# Mutating a minibinder against a DUF4136 protein

The target was a DUF4136 domain-containing protein from Pseudomonadota.

Target sequence: MKKLYIITLLGLTACADIGTQFTQMSEPNNGERARMRVTANMLVKGIPDSSCINWSKPGAGTIFGGIVGSSGYRGRSLGMPNPNNIALGRHSGEFYLTANQPFTVVLLNTPDSRQKCQIGLTFTPEPQHDYDLLMQTADKDLTHSICSAIIYDITNNQNIPVKAQKAQKCQ

Starting binder sequence: DAFDELIKKFYKRLIDSYLNGGNVAEVMADSLRAVEATGDKELLKKFEDFFFGDDDSFDEYLGFNFSPYN

Structure prediction before any mutation:
């Protein structure tokens, strides 16, 4: 009985990671909120109310889906400012975050095994602020690529970089 | 020293690209290619360790994050 329980627990953690691809990330229903836009050409998942990566946390889910699973917030507009003049549309999505709580976002490459781009970021949004997460890639050579992620505070059409920390797995 | 001057030059280009809506990942790729072209393997290793190592000290300046290449 104890060994079966241990095997079941390990299976649940693997299902949580897979399940977040099929579940849209939750938005706050009440309390103080912020807004965020993500512009990316890759899989993006988020974990509300977390400073670290644990896919079993409540509300963890897809912001930008791939071919299979949830599309997340792809193409959604909340009317947020666009000071960086990004071409909005199906390559961007806007959503709400709980203010004054840490938020963790993970940008993953598409299933193409030749590009290995994975960035996890965490920061704490301020109430009634607007944030813009930009993802950029470049090829270094035929088999290597570089990717970057930067968060701007775009509240009231400003454009101020936000200091975010690298997100680690939760311990 | 040569590493300090490289980092100062890199930060200036990175900030300029960022402020003008450029591609900051391309600035990193260009810098890696340029350092590789010198043939100075110690300089290249120092540069890579600074930005892609386990030490997160770079991220404290501007909130930029780079994924290492493979």
């Amino acid at each position: 009985m104890k060994k079966l329980y241990i095997i079941t627990l390990l299976g649940l953690t693997a299902c949580a990671d897979i399940g977040t691809q099929f579940t849209q990330m939750s938005e706050p229903n009440n309390g103080e909120r912020a807004r965020m836009r993500v512009t990316a050409n890759m899989l993006v998942k988020g974990i509300p109310d977390s400073s670290c990566i644990n896919w079993s946390k409540p509300g963890a889910g897809t912001i930008f889906g791939g071919i299979v699973g949830s599309s997340g917030y792809r193409g959604r507009s909340l009317g947020m400012p666009n000071p960086n003049n990004i071409a909005l549309g199906r390559h961007s999505g806007e959503f709400y975050l709980t203010a004054n709580q840490p938020f963790t976002v993970v940008l993953l490459n598409t299933p193409d095994s030749r590009q290995k781009c994975q960035i996890g970021l965490t920061f704490t949004p301020e109430p009634q602020h607007d944030y813009d997460l930009l993802m950029q890639t470049a090829d270094k050579d035929l088999t290597h690529s570089i990717c970057s992620a930067i968060i701007y505070d775009i509240t009231n059409n400003q454009n101020i970089p936000v200091k975010a920390q690298k997100a680690q797995k939760c311990q | 020293d040569a590493f300090d001057e490289l980092i100062k030059k890199f930060y200036k280009r990175l900030i300029d690209s960022y402020l003008n809506g450029g591609n900051v990942a391309e600035v990193m790729a260009d810098s890696l290619r340029a350092v590789e072209a010198t043939g100075d393997k110690e300089l290249l290793k120092k540069f890579e360790d600074f930005f892609f190592g386990d030490d997160d000290s770079f991220d404290e300046y501007l909130g930029f994050n780079f994924s290492p290449y493979n």

All structures and binding changes described here were predicted by computer, and none was measured.

## 1. E26K and S67Y

Swapping in E26K and S67Y left a weaker predicted binder. S67, on the binder's strand, had formed hydrogen bonds with the backbone of target K116 and C147 and rested against C117 and I119. Tyrosine merely lay against C147. On the binder's second helix, K26 lost most of the contact that glutamate had made with target A138. The lost strand bonds seemed the likelier cause, though this design could not separate the mutations.

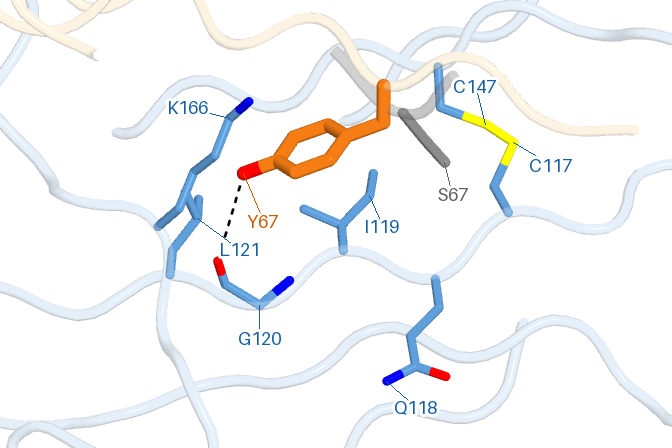
S67Y near target C117, I119 and C147, with the old side chain gray, the new one orange and target residues blue. Here and below, any dashes link polar atoms that lie close in one sampled model; the text follows the consensus of the predictions, so the two can differ.

## 2. G22H and Y69G

Together, G22H and Y69G were predicted to hinder binding severely. In the parent sequence, the backbone of loop residue G22 hydrogen-bonded to target Q136, and strand residue Y69 leaned on target H144. The variant could not be placed reliably, so its contacts were unknown. Histidine may have strained a turn suited to glycine, or removing the tyrosine ring may have loosened the strand's end.

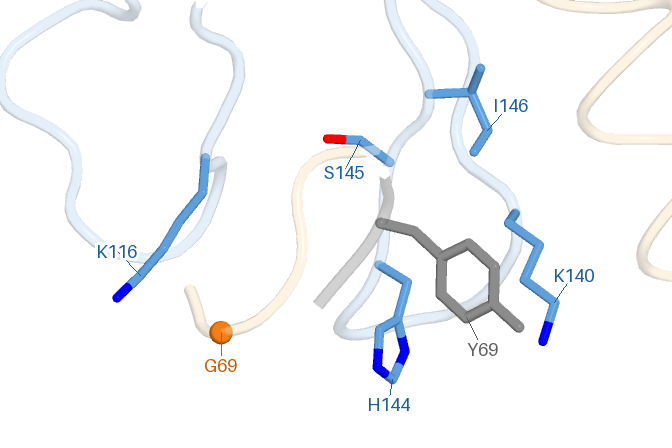
Y69G, laid onto the parent's pose, near target K140, H144 and I146.

## 3. N65Y

Variant N65Y behaved as a greatly improved binder in the model and became the parent sequence. On the binder's strand, asparagine had touched target L121 and paired its backbone with A149. Tyrosine kept both interactions, added packing against A149, I151 and A164, and hydrogen-bonded to the backbone of V162 and A164. A large ring with a polar tip apparently suited this greasy patch edged by backbone groups.

Elsewhere, binder L62 and G63 gained backbone hydrogen bonds to target Y152 and I151, respectively, and binder Y18 reached target I86.

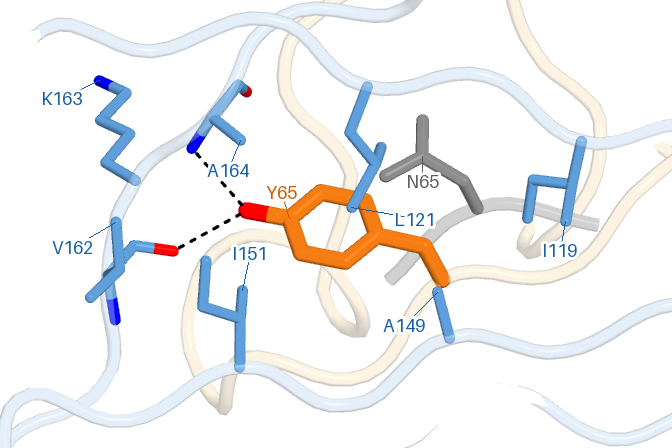
N65Y among target L121, A149, I151, V162 and A164.

## 4. Y18L and L32M

The modelled interaction of the Y18L and L32M variant lost strength against the parent sequence. Y18, on the binder's first helix, had hydrogen-bonded to target N84 and nestled among N84, I86, L134, I150 and Y152. Leucine reached only I150. On the second helix, M32 retained L32's contact with target K140 but lost I146, and the whole binder shifted. Losing the ring's broad surface was a plausible cause, although either mutation could have contributed.

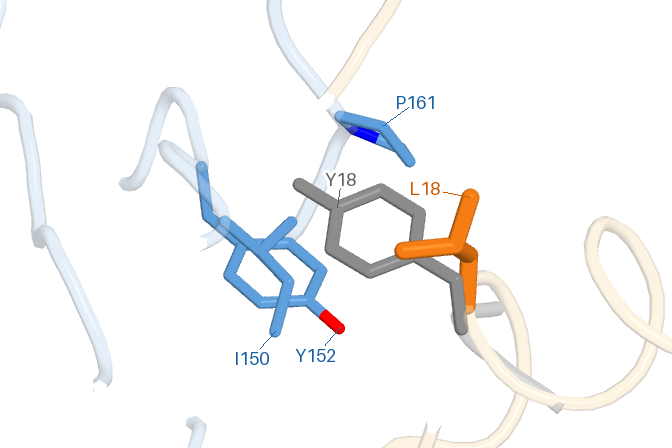
Y18L near target I150, Y152 and P161, with the old binder laid onto the new pose.

## 5. E26K

For E26K alone, the predicted verdict was neutral. Glutamate had rested on target A138, whereas lysine only grazed it. Apparently neither that contact nor the charge mattered much, which pointed to S67Y as the main liability in the first design. The parent sequence stayed unchanged.

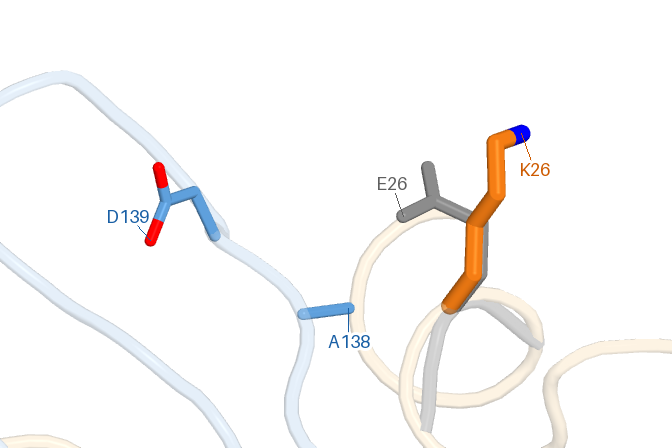
E26K beside target A138 and D139.

## 6. L62T and S67V

The computed outcome of L62T with S67V was a large loss of binding. L62, on the binder's fourth helix, had made a backbone hydrogen bond to target Y152, while T62 only skimmed S148, A149 and I150. At binder position 67, valine switched backbone partners from target C147 to S145 and lay against K116 and C117.

The binder moved, separating its G63 from target I151 and its Y65 from target L121. This suggested that the strand had slipped out of register, though the design did not isolate which mutation moved it.

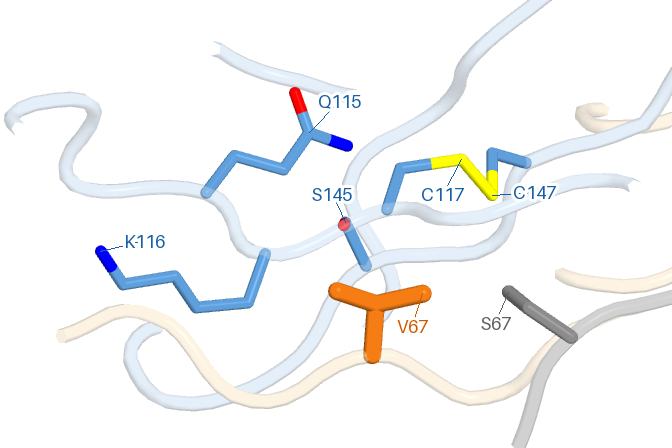
S67V near target K116, C117, S145 and C147, with the old binder laid onto the new pose.

## 7. Y18K

Introducing Y18K left a much weaker predicted binder. Like leucine, lysine retained only target I150 from the tyrosine's broad set of partners. The pose shifted, and binder L62 and G63 lost their backbone bonds to the target. A flexible, charged side chain was probably a poor substitute for a ring on this largely hydrophobic surface.

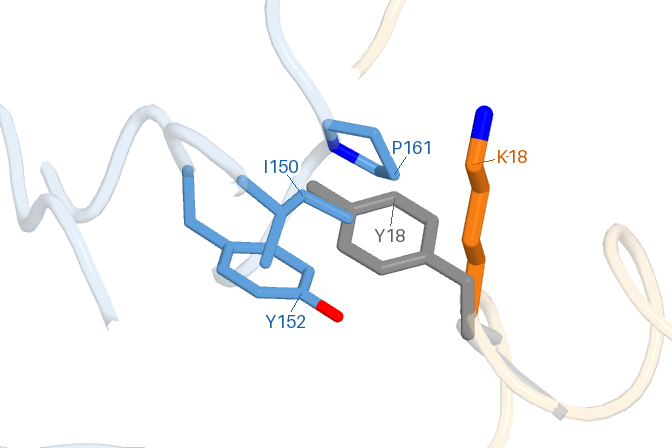
Y18K near target I150, Y152 and P161, with the old binder laid onto the new pose.

## 8. I7V, F10T and L62T

Combining I7V, F10T and L62T was predicted to hinder binding greatly. Positions 7 and 10, on the binder's first helix, had no consistent target contact before or after. Position 62 traded its backbone bond to target Y152 for packing against I150, and binder Y18 lost its hold on target N84 and I86. Smaller side chains may have changed how the helices settled together, but no single mutation could be blamed.

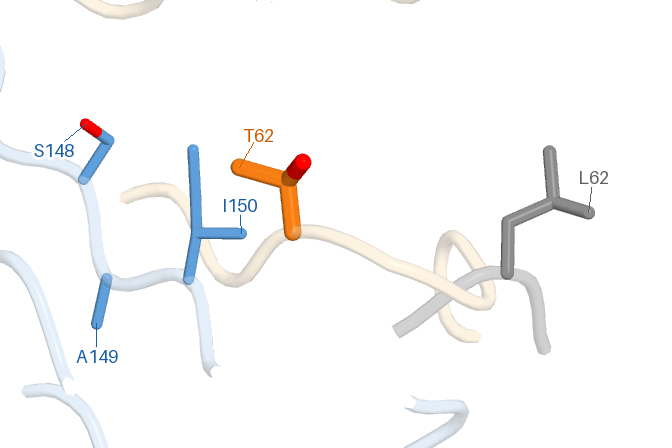
L62T near target S148, A149 and I150, with the old binder laid onto the new pose.

## 9. D59A and L62T

The D59A and L62T variant behaved as an improved binder in the model, and both mutations entered the parent sequence. Neither aspartate nor alanine at 59, on the fourth helix, made a lasting target contact, and T62 kept the backbone bond to target Y152. The contacts therefore did not explain the gain. Still, L62T was acceptable here, suggesting that its two earlier losses depended on the accompanying mutations.

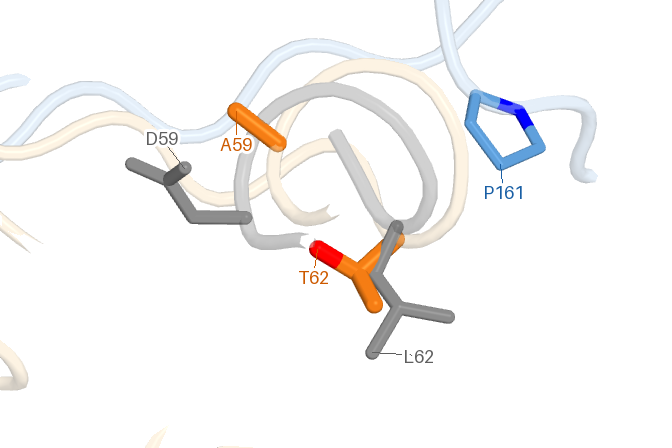
L62T and D59A, with target P161.

## 10. Y69K

The predicted interaction of the Y69K variant kept about the strength of the parent sequence. Tyrosine had lain against target K140, H144 and I146, while lysine found no stable partner. Those contacts near the binder's end thus appeared dispensable. The mutation was not carried forward.

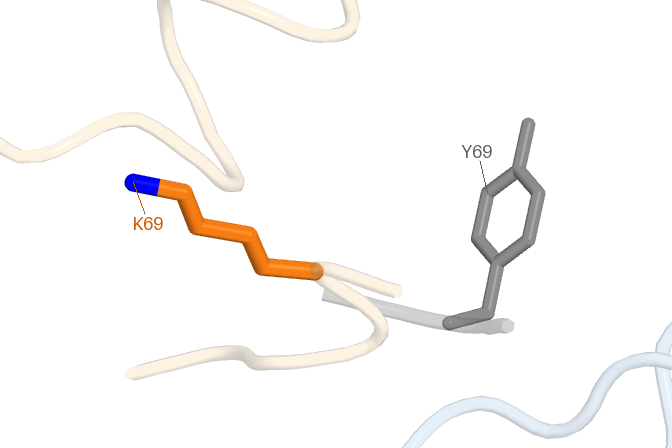
Y69K, with the old binder laid onto the new pose and no target residue close enough to draw.

## 11. F10T, E26K and P68L

For F10T, E26K and P68L together, the computed verdict was favorable, and all three joined the parent sequence. On the binder's strand, P68 had only brushed target C117, whereas leucine settled against I146. Position 10 still had no regular target contact, and K26 again loosened the contact with target A138.

Binder R33, F52 and F64 gained packing against target K140, I146 and Y152, respectively, while binder L32 and Y69 gave up some contacts. Leucine offers more hydrophobic surface than proline and fits a strand more readily, making P68L an attractive explanation, but it was never tested alone.

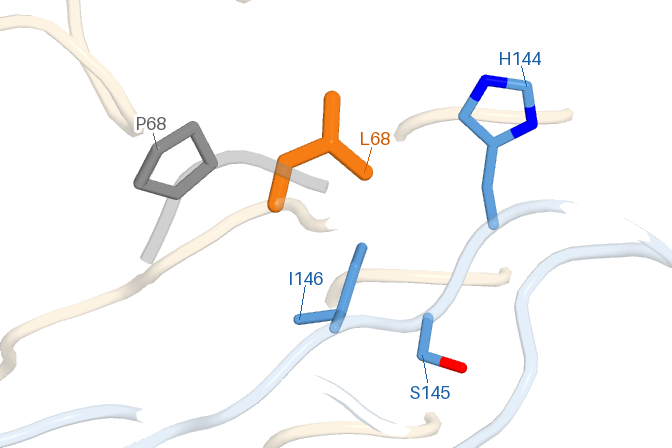
P68L beside target H144, S145 and I146.

## 12. E36Q and E60Q

The predicted outcome of E36Q with E60Q was essentially no change, and neither was kept. On the binder's second helix, E36's salt bridge to target K140 became a hydrogen bond. On the fourth, Q60 stayed against target K163 and added a hydrogen bond to the backbone of A164. Glutamine's similar length and polarity seemed sufficient without the charge.

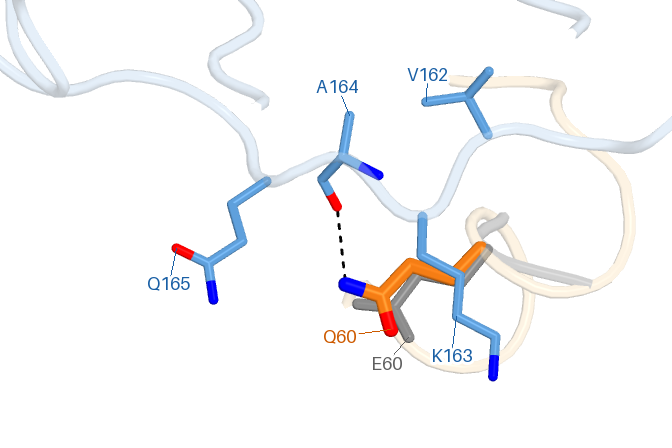
E60Q near target V162, K163, A164 and Q165.

## 13. I7V and S67N

Swapping in I7V and S67N left an about equally good predicted binder, so the parent sequence stood. Position 7 again made no lasting target contact. N67 preserved serine's packing against target I119 and backbone pairing with C147, while adding hydrogen bonds to K166 and the backbone of Q118. The extra bonds brought no clear benefit. Preserving the C147 pairing, lost in both the tyrosine and valine designs, may have mattered more.

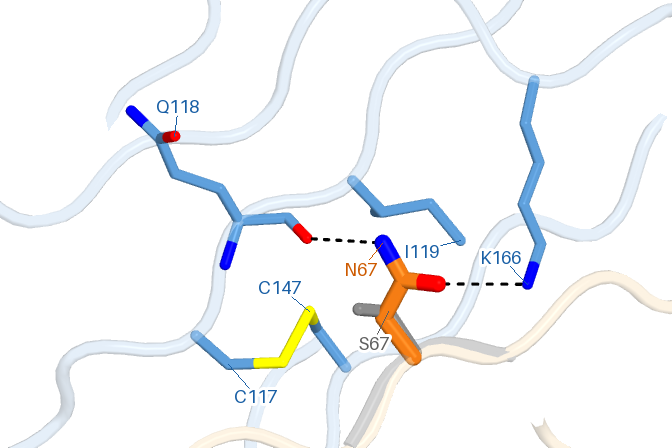
S67N near target Q118, I119, C147 and K166.

## 14. M28L

For this binder, M28L was predicted to be binding-neutral and was not retained. Both methionine and leucine reached from the second helix to target I146, suggesting that either medium-sized hydrophobic side chain could cover it.

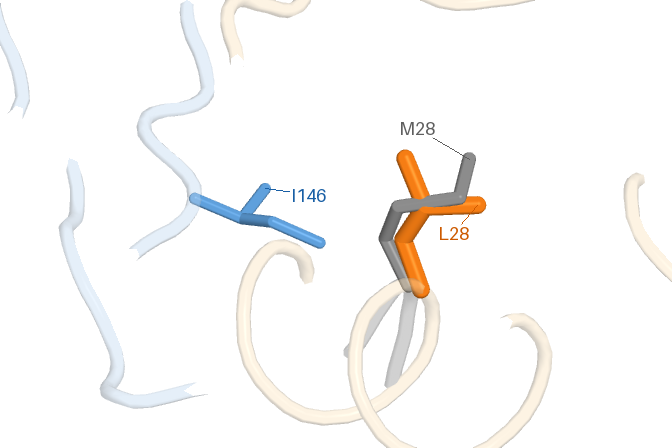
M28L against target I146.

## 15. Y18F

Variant Y18F was modelled as roughly equivalent to the parent sequence, which stayed in place. Phenylalanine lost the hydrogen bond to target N84 but kept the packing against N84, I86, L134, I150 and Y152. Alongside the leucine and lysine designs, this implied that the aromatic ring mattered much more than its hydroxyl.

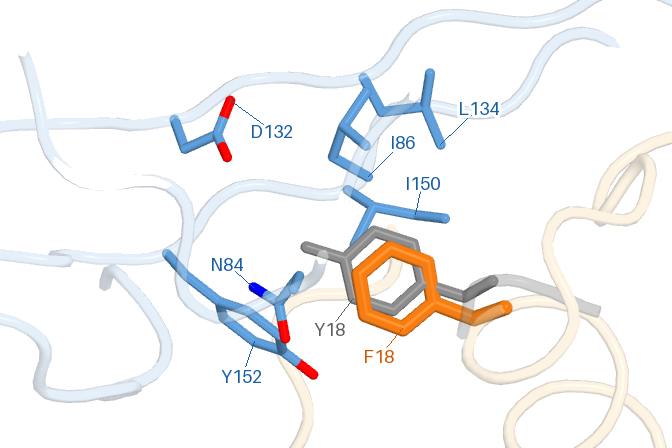
Y18F among target N84, I86, L134, I150 and Y152.

## 16. Y61E

The computed interaction of the Y61E variant roughly matched that of the parent sequence. On the binder's fourth helix, both tyrosine and glutamate made only glancing contact with target P161, which probably explained the tolerance for such different chemistry. Binder F64 lost its contact with target Y152 at no evident cost. The mutation was not adopted.

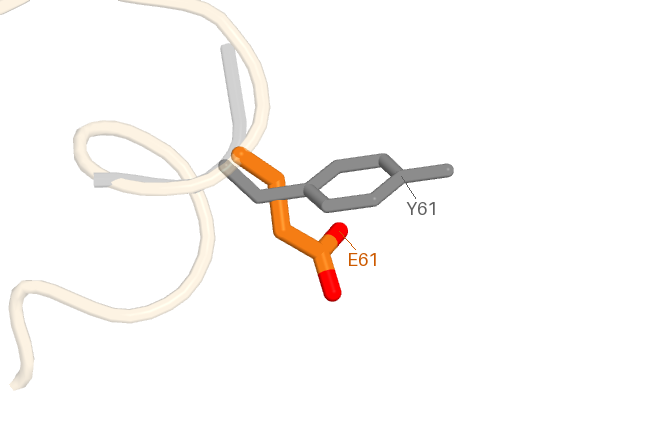
Y61E, with no target residue close enough to draw.

## The final design and what the target wanted

The best design carried F10T, E26K, D59A, L62T, N65Y and P68L. It had a confidently modelled interface and was predicted to bind far better than the start.

Final sequence: DAFDELIKKTYKRLIDSYLNGGNVAKVMADSLRAVEATGDKELLKKFEDFFFGDDDSFAEYTGFYFSLYN

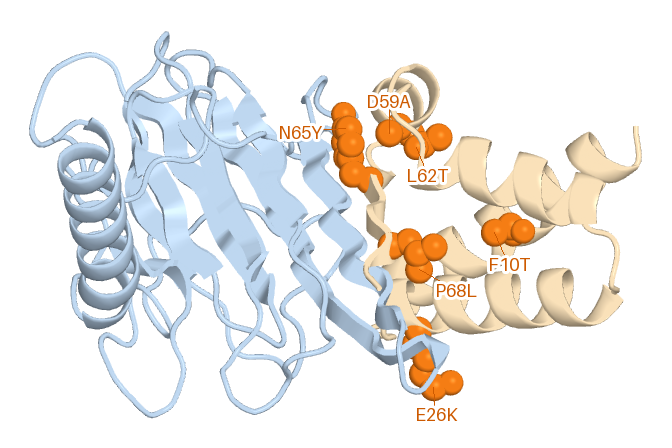
The final complex, with the target pale blue, the binder pale orange and the mutated side chains as orange spheres.

The predictions favored a binder whose strand and adjoining loop paired with the backbone of target S145, C147, A149 and I151, anchored by two aromatic residues. Binder Y65 covered the patch around target L121 and I151, while tyrosine or phenylalanine at binder position 18 covered the one around target I86, L134 and I150.

Around those anchors, the favored binders had serine or asparagine at 67 and hydrophobic residues at 28, 52 and 68 against target I146. Glutamate or glutamine at binder position 36 suited target K140, and binder positions 26, 61 and 69 tolerated changes in charge. The predictions argued against removing the ring at 18 and, less directly, against tyrosine or valine at 67. They also disfavored combining G22H with Y69G, or I7V with F10T and L62T.